# An antibody Fv against a bacterial lipoyl-binding domain

The starting design is an antibody Fv modelled against the surface loops of a bacterial lipoyl-binding domain-containing protein. Nothing here is measured in the lab: the structures are predictions, and each effect is judged by how the predicting model rates the interface.

Starting design: VH: EVQLVESGGGLIQPGGSLRLSCAASGLTFSKAIMSWVRQAPGKGLEWVSVIYSSGKTYYADSVKGRFTISRDNSKNTLYLQMNSLRAEDTAVYYCARIDDDDVSWGQGTLVTVSS VL: DIQMTQSPSSLSASVGDRVTITCQASQDVYIVLNWYQQKPGKAPKLLIYDATNLHTGVPSRFSGSGSGTDFTFTISSLQPEDIATYYCQQGADKHWTFGQGTRLEIK

Target: MAHVIVMPRLGQTMEVGEIVEWLKAEGDKVQKGELLMNVQTDKSTLEVESDFTGVLYKILATPEDGEIECFEPIGIIAEPGEVVDVEQVLAEFGKK

In silico complex, binder last:
Amino acid sequence: MAHVIVMPRLGQTMEVGEIVEWLKAEGDKVQKGELLMNVQTDKSTLEVESDFTGVLYKILATPEDGEIECFEPIGIIAEPGEVVDVEQVLAEFGKK
Amino acid sequence: EVQLVESGGGLIQPGGSLRLSCAASGLTFSKAIMSWVRQAPGKGLEWVSVIYSSGKTYYADSVKGRFTISRDNSKNTLYLQMNSLRAEDTAVYYCARIDDDDVSWGQGTLVTVSS
Amino acid sequence: DIQMTQSPSSLSASVGDRVTITCQASQDVYIVLNWYQQKPGKAPKLLIYDATNLHTGVPSRFSGSGSGTDFTFTISSLQPEDIATYYCQQGADKHWTFGQGTRLEIK
């Protein structure tokens, strides 16, 4: 099953973050706990780990997007070989 | 010093409506993250709603569709509009302001929903 | 929603004792976990923010540790004025949640 990666809230005053860099590319295998990206907050740059095991199926946001609100979708992790309807996954996520 | 003063609580029958206010001073209100938290008599703290500086809002499932959080930056005031009130909404309602190194709380206002 | 489970629900301890309260999250909350003290009839008071940071003016006998899902709150030497109920709260998710609270009494 596909999992939506969101801009995480990494501190009690954090409302937005910026992706500094992805440490994985689309198609890469990812283990839970493996470093996924660096995020700039209002206070510092933090390393963010994956909450899921699978394949980084889609990157939805990059450093060029600038400030991204917490909880906005920024990527998708899927099962190896899974074909994902990205728009459907995001629509289901947007329901809550 | 941050000061938060809630008002608007009282006794209301089930199905009724109330609007709570939280007057804020000592902060840059337009940039504040503000929240409502309630506590039923003898019970623990229950988060109700939050409004971020961007204006984005979230609600506990127990109140979603019935309660609306809002703010008026020109008056430095946070609001909670409560519709379709139920007995289980009886609680002291606190407003809270979240900052870098602080969470400030008001004194609370009591809402009693009883026939 | 992220469930926050505090342990114990209540405890009694003697003045001078080391007191430990734990909070376990059902999902990763990173460090976005606060500890509050609430005395009867009063509003909650922030003690620890973002898991480990002592709020200004809070005595150094209070401390917090942990990240992710397992968090600990400690009073190194219990004082009579520490009688209260203590709550953890996560703010990492869209929906914020509190632990059920821990009532602390002096023997």

Binder residues carry H: for the heavy chain or L: for the light chain, and target residues have no prefix. Numbering runs sequentially along each chain and follows no antibody scheme.

The two chains close around the target loop from P8 to E15. L:Y30 rests on P8 and L10, L:V32 covers L10, G11 and Q12, and the backbone of L:G91 hydrogen-bonds to R9. Q12 also meets H:I98, H:D99, L:N34 and L:D50. Further along, H:I33 and H:D100 contact T13, H:Y52 lies against R9 and E15, and H:S53 bonds to E15. Outside this loop, H:K56 forms salt bridges with E69 and E72, while H:Y58 and L:K94 lean on F71.

Each round is compared with the baseline, the best design up to that point.

## Round 1: H:I33->Y

Tyrosine at this CDR-H1 position is expected to make little difference, so the baseline stays. Isoleucine rests against T13. Tyrosine keeps that contact, reaches E15, and hydrogen-bonds to both E15 and the T13 backbone. However, H:Y52 comes off R9 and H:S53 loses its backbone bond to E15, so the gains and losses may cancel.

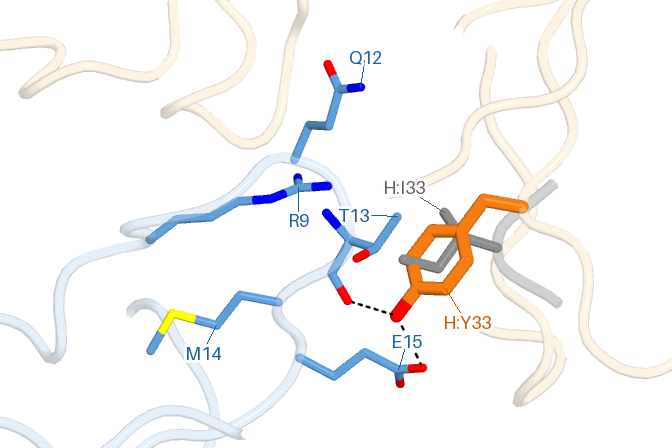
H:I33->Y beside R9, Q12, T13, M14 and E15, with the old side chain gray, the new one orange and target residues blue. These views use one predicted model apiece and draw its polar contacts as dashes; the description keeps to bonds found in a majority of the models.

## Round 2: L:A92->V

This CDR-L3 change is expected to hurt and is dropped. Alanine only grazes R9 and F71. Valine sits more fully against R9, but L:Y30 loses its contact with P8. The branched side chain may shift how the light chain meets the start of the target loop.

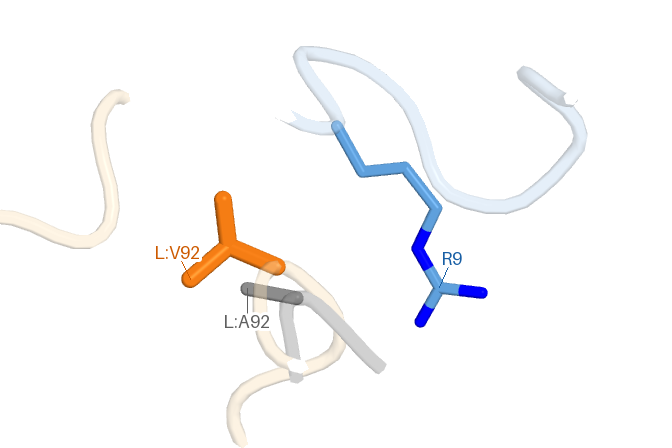
L:A92->V beside target R9.

## Round 3: L:V32->W/L:G91->Q

Together these changes are expected to hurt badly, and neither is kept. In the baseline, L:V32 fits against L10, G11 and Q12, and the L:G91 backbone bonds to R9. With both enlarged, the Fv cannot be placed reliably on the target. Crowding is a plausible cause, though the pair does not show which change is responsible.

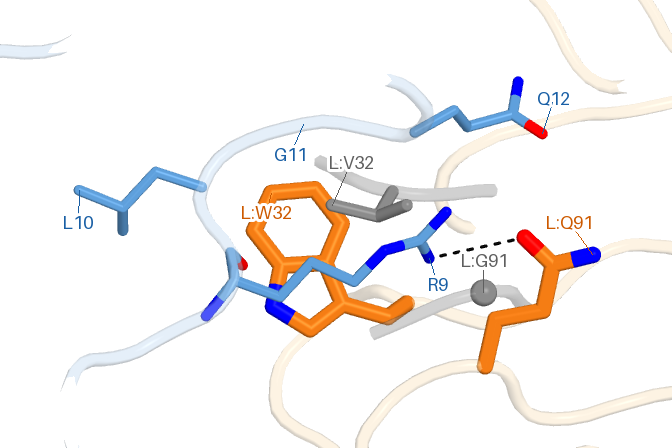
L:V32->W/L:G91->Q with target R9, L10, G11 and Q12.

## Round 4: L:D28->Y/L:A92->L

The pair is expected to hurt severely and is discarded. Beforehand, L:D28 lies near the similarly charged D51, and L:A92 brushes R9 and F71. Tyrosine removes that negative charge, but the resulting complex is too uncertain to read contacts from. Excess bulk at L:92 would agree with round 2, although the tyrosine could also be at fault.

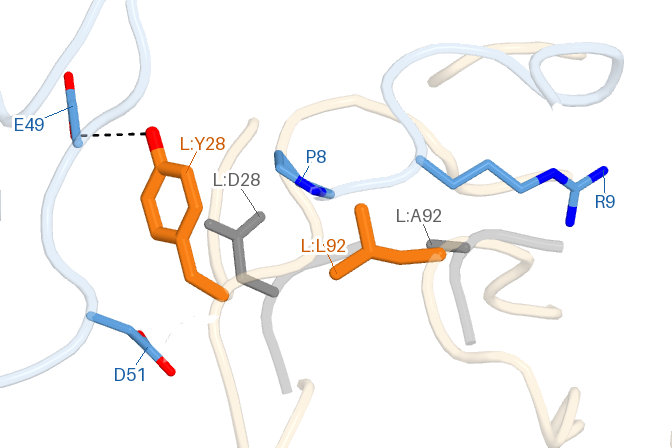
L:D28->Y/L:A92->L with target P8, R9, E49 and D51.

## Round 5: H:Y58->K

Lysine here in CDR-H2 is expected to be neutral and is not adopted. The tyrosine ring lies against F71, whereas lysine finds no lasting partner. Elsewhere, L:D93 gains a backbone bond to R9 and H:S53 loses one to E15. The aromatic contact seems dispensable, at least with this rearrangement.

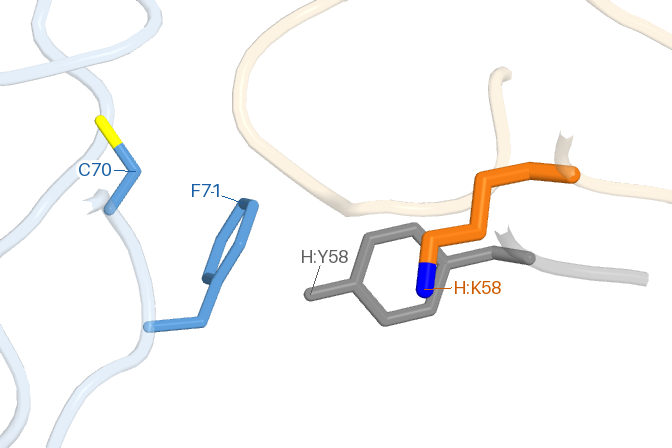
H:Y58->K near target C70 and F71.

## Round 6: H:S54->D/H:D101->P

These two changes are expected to hurt, leaving the baseline as it is. H:S54 lightly touches E15, and aspartate puts a negative charge near both E15 and E69. Proline turns a faint contact with Q12 into a backbone hydrogen bond, but the bonds from H:D99 to Q12 and H:D100 to T13 disappear. Charge repulsion, a reshaped CDR-H3 or both could explain the result.

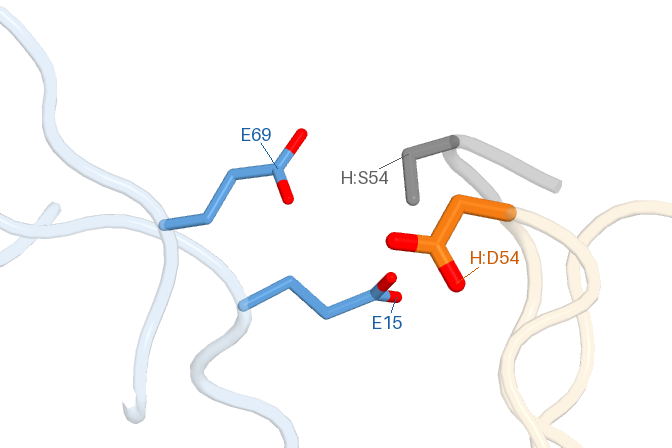
H:S54->D near target E15 and E69.

## Round 7: L:G91->S

Serine at this CDR-L3 position is expected to help, and it enters the baseline. It keeps glycine's backbone hydrogen bond to R9 and adds another through its hydroxyl. The extra bond may contribute, but replacing a flexible glycine could also steady the loop.

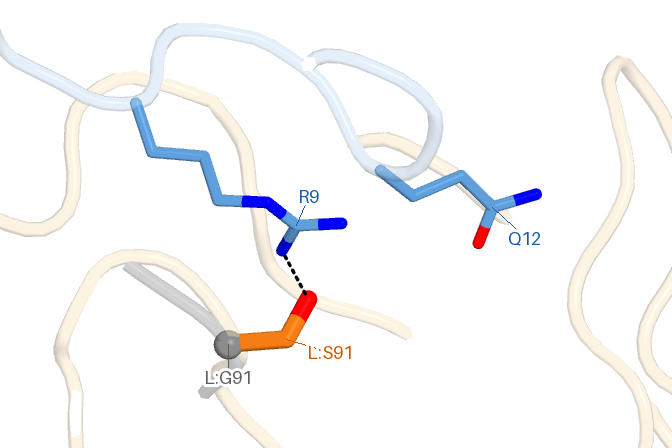
L:G91->S beside target R9 and Q12.

## Round 8: H:T57->I/L:I31->H

The combination is expected to help, and both changes carry forward. H:57 has no stable target contact before or after, and histidine gives up the slight touch that L:I31 makes with L10. The effect therefore looks indirect. H:S54 gains a hydrogen bond to E15 and H:D100 is no longer close to the like charge of D42, although L:D50 loses its bond to the Q12 backbone. This round alone cannot credit either change.

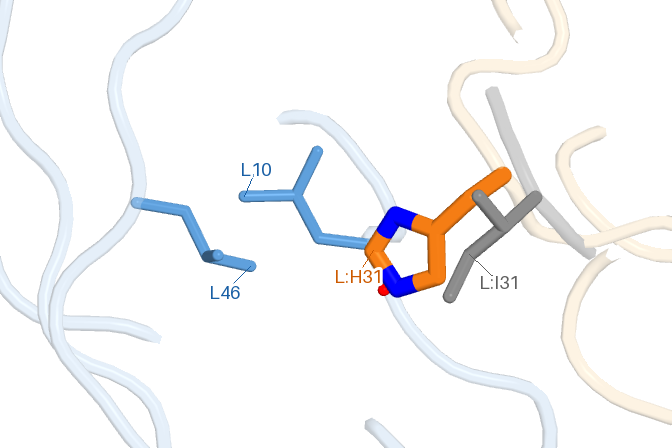
L:I31->H with target L10 and L46.

## Round 9: H:I33->Y

On the updated baseline, tyrosine is again expected to have little effect and is left out. As before, it extends isoleucine's T13 contact with bonds to E15 and the T13 backbone. The same H:Y52 and H:S53 contacts are lost, now along with the L:S91 side-chain bond to R9. New contacts at one position have to be weighed against those displaced elsewhere.

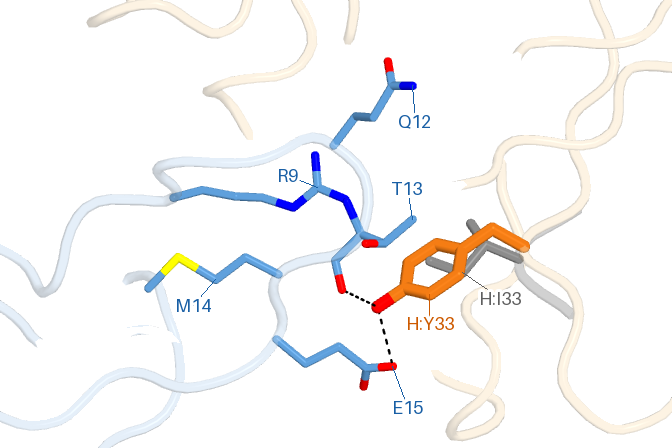
H:I33->Y with target R9, Q12, T13, M14 and E15.

## Round 10: L:S91->V

Valine is expected neither to help nor to hurt, so serine stays. The backbone bond to R9 survives, while the hydroxyl bond gives way to packing against Q12. Serine's side-chain bond thus appears replaceable. Either the packing compensates, or what matters is having a small, uncharged side chain in place of glycine.

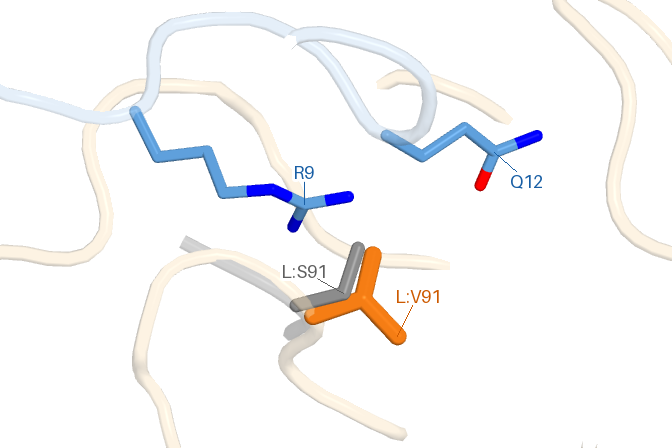
L:S91->V beside target R9 and Q12.

## Round 11: L:S91->D

Aspartate at the same position is expected to hurt and is set aside. Like valine, it keeps the backbone bond to R9, loses the side-chain bond and lies against Q12, so these contacts do not explain the difference. It forms no salt bridge with R9, and L:D28 now sits near the acidic E49. An unpaired charge in the interface may be the cost.

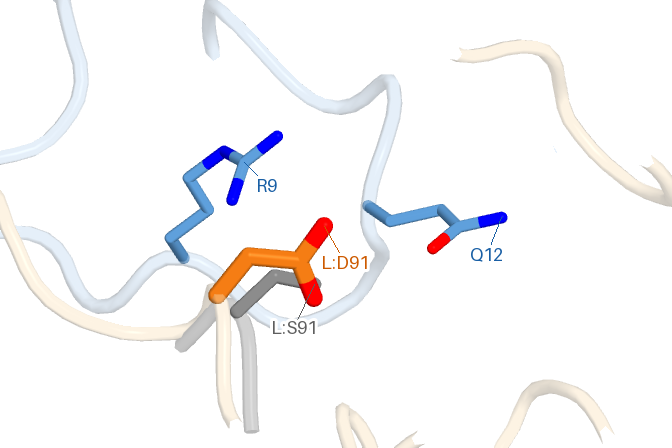
L:S91->D beside target R9 and Q12.

## Round 12: L:D93->Y

No real change is expected from this CDR-L3 tyrosine, and the baseline holds. Aspartate just reaches F71, and the larger ring only skims R9, D51 and F71. Meanwhile, L:S91 loses its side-chain bond to R9 and L:D28 approaches E49. The added aromatic surface apparently finds nowhere to settle.

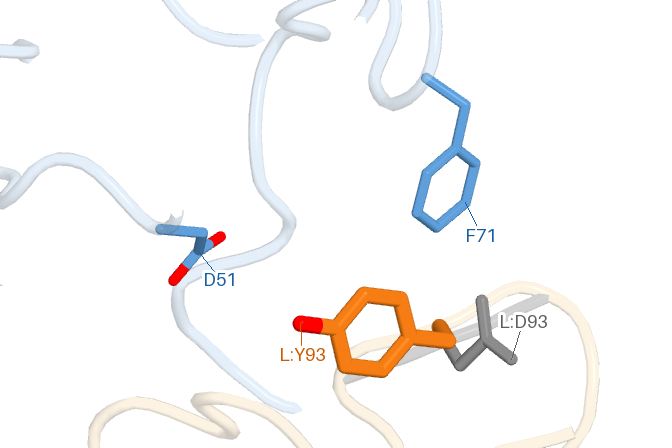
L:D93->Y near target D51 and F71.

## Round 13: L:H31->I

Restoring the original isoleucine is expected to hurt, so histidine remains. The faint L10 contact returns, as does the L:D50 bond to the Q12 backbone, but H:D100 is again close to D42. Because H:I57 is still present, this comparison isolates a benefit from L:H31. Histidine may favor a seating that keeps the two acids apart, despite having no lasting target contact itself.

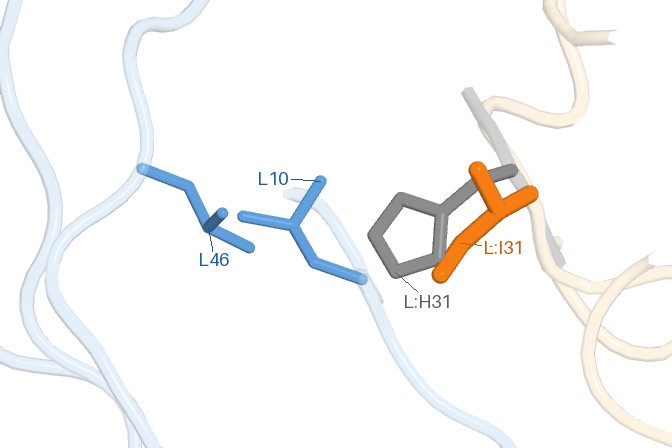
L:H31->I with target L10 and L46.

## Round 14: L:H95->T

Threonine here in CDR-L3 is expected to help and joins the baseline. Neither residue makes sustained contact with the target, but the surrounding interface shifts. H:Y52 gains a bond to the Q12 backbone and settles against T13, and the L:D93 backbone bonds to R9. In exchange, H:S53 and H:S54 lose backbone bonds to E15, and L:S91 loses its side-chain bond to R9. The smaller residue may let the neighboring loops fit the target better.

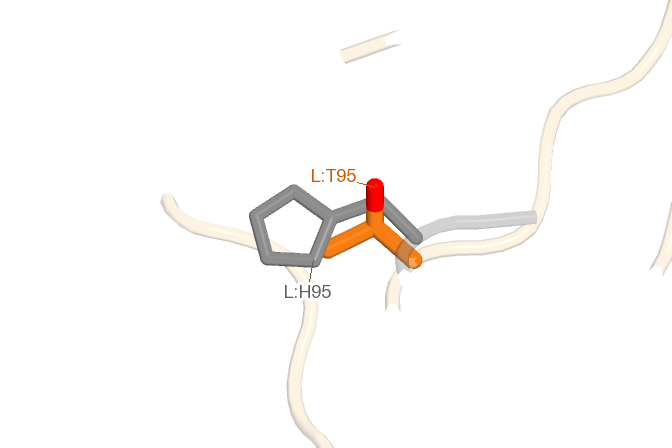
L:H95->T, with no target residue close enough to draw.

## Round 15: L:D28->N

Swapping this CDR-L1 acid for its amide is expected to leave things about level, and it is not kept. Aspartate touches D51 despite their shared charge, whereas asparagine hydrogen-bonds to it. The local chemistry looks more suitable, but H:Y52 loses its packing against T13, which may offset the gain.

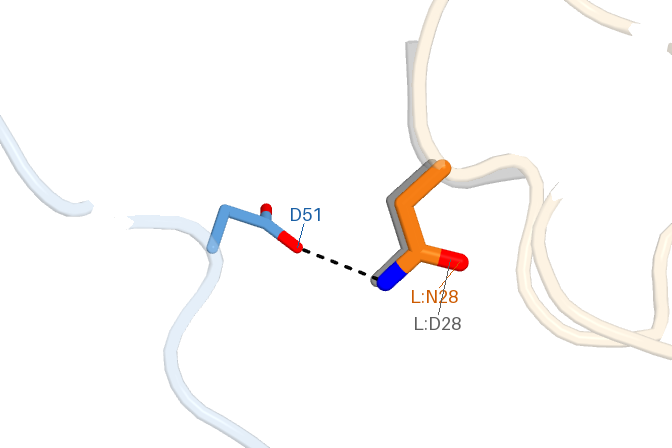
L:D28->N beside target D51.

## Round 16: H:D102->K

This charge reversal in CDR-H3 is expected to hurt, so aspartate stays. Both residues make only glancing contact with Q12. With lysine, H:Y52 loses the Q12 and T13 contacts gained in round 14. H:S53 and H:S54 recover their backbone bonds to E15, while the H:S54 side chain lets go of it. Aspartate may support the heavy chain's fit indirectly.

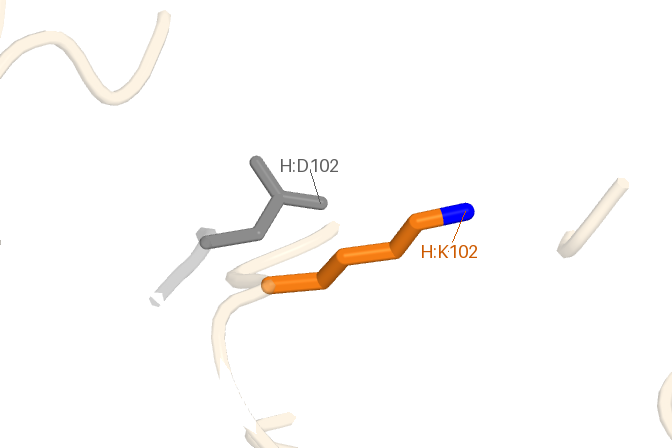
H:D102->K, with no target residue near enough to show.

## Round 17: L:V32->Q

Glutamine at this CDR-L1 position is expected to hurt greatly and is rejected. It keeps valine's contacts with L10 and G11 and adds a bond to the G11 backbone, but no longer rests against Q12. Across the interface, H:S53 loses its bond to E15 and H:D100 its packing against K43. A longer, polar side chain here seems to unsettle the target loop against both chains.

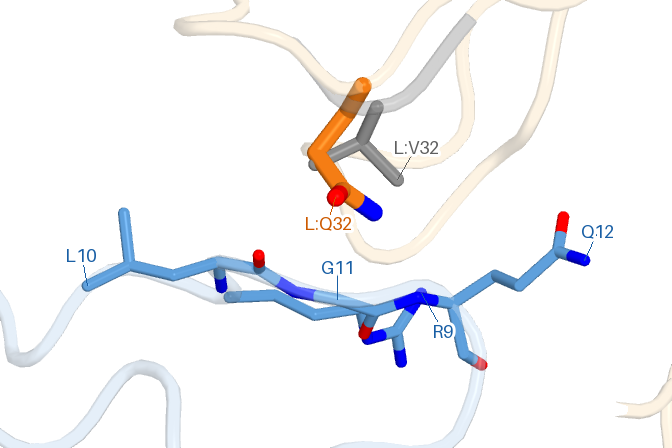
L:V32->Q with target R9, L10, G11 and Q12.

## The final design

The best design is the baseline set in round 14, carrying H:T57->I/L:I31->H/L:G91->S/L:H95->T. It is predicted to be far better than the starting design, and its interface is modelled with confidence.

Final design: VH: EVQLVESGGGLIQPGGSLRLSCAASGLTFSKAIMSWVRQAPGKGLEWVSVIYSSGKIYYADSVKGRFTISRDNSKNTLYLQMNSLRAEDTAVYYCARIDDDDVSWGQGTLVTVSS VL: DIQMTQSPSSLSASVGDRVTITCQASQDVYHVLNWYQQKPGKAPKLLIYDATNLHTGVPSRFSGSGSGTDFTFTISSLQPEDIATYYCQQSADKTWTFGQGTRLEIK

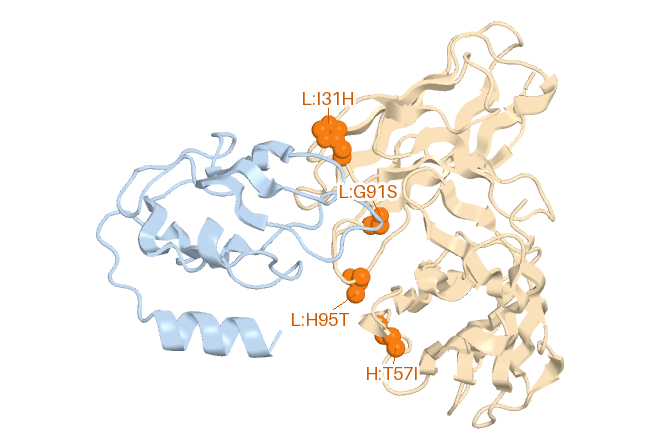
The whole final complex, with the target pale blue, the binder pale orange and side chains that differ from the start as orange spheres.

## What this target wants from a binder

The predictions favor a close fit around P8 to E15. On the light chain, aromatic L:Y30 covers P8 and L10, compact nonpolar L:V32 lies over L10 to Q12, and the backbones of L:S91 and L:D93 hold R9. Q12 is met by the L:N34 amide, the H:I98 side chain and the H:D99 backbone. On the heavy chain, H:Y52 spans R9, Q12, T13 and E15, H:I33 rests on T13, and the small hydroxyl side chains of H:S53 and H:S54 bond to E15. Salt bridges join H:K56 to E69 and H:D100 to K43. Many of these positions are never varied, so their roles rest on the modelled structure alone.

The favored changes are modest: a small, uncharged serine or valine at L:91, histidine at L:31 and threonine at L:95. The last two appear to work through other residues' contacts. H:I57 is never tested alone, so its value is unknown.

The predictions argue against a long or bulky residue at L:32, added bulk at L:92, aspartate at L:91 and lysine at H:102. An acid at H:54 and proline at H:101 are disfavored as a pair. Overall, they favor compact side chains that preserve contacts along the whole target loop over larger ones that gain a local contact and displace others.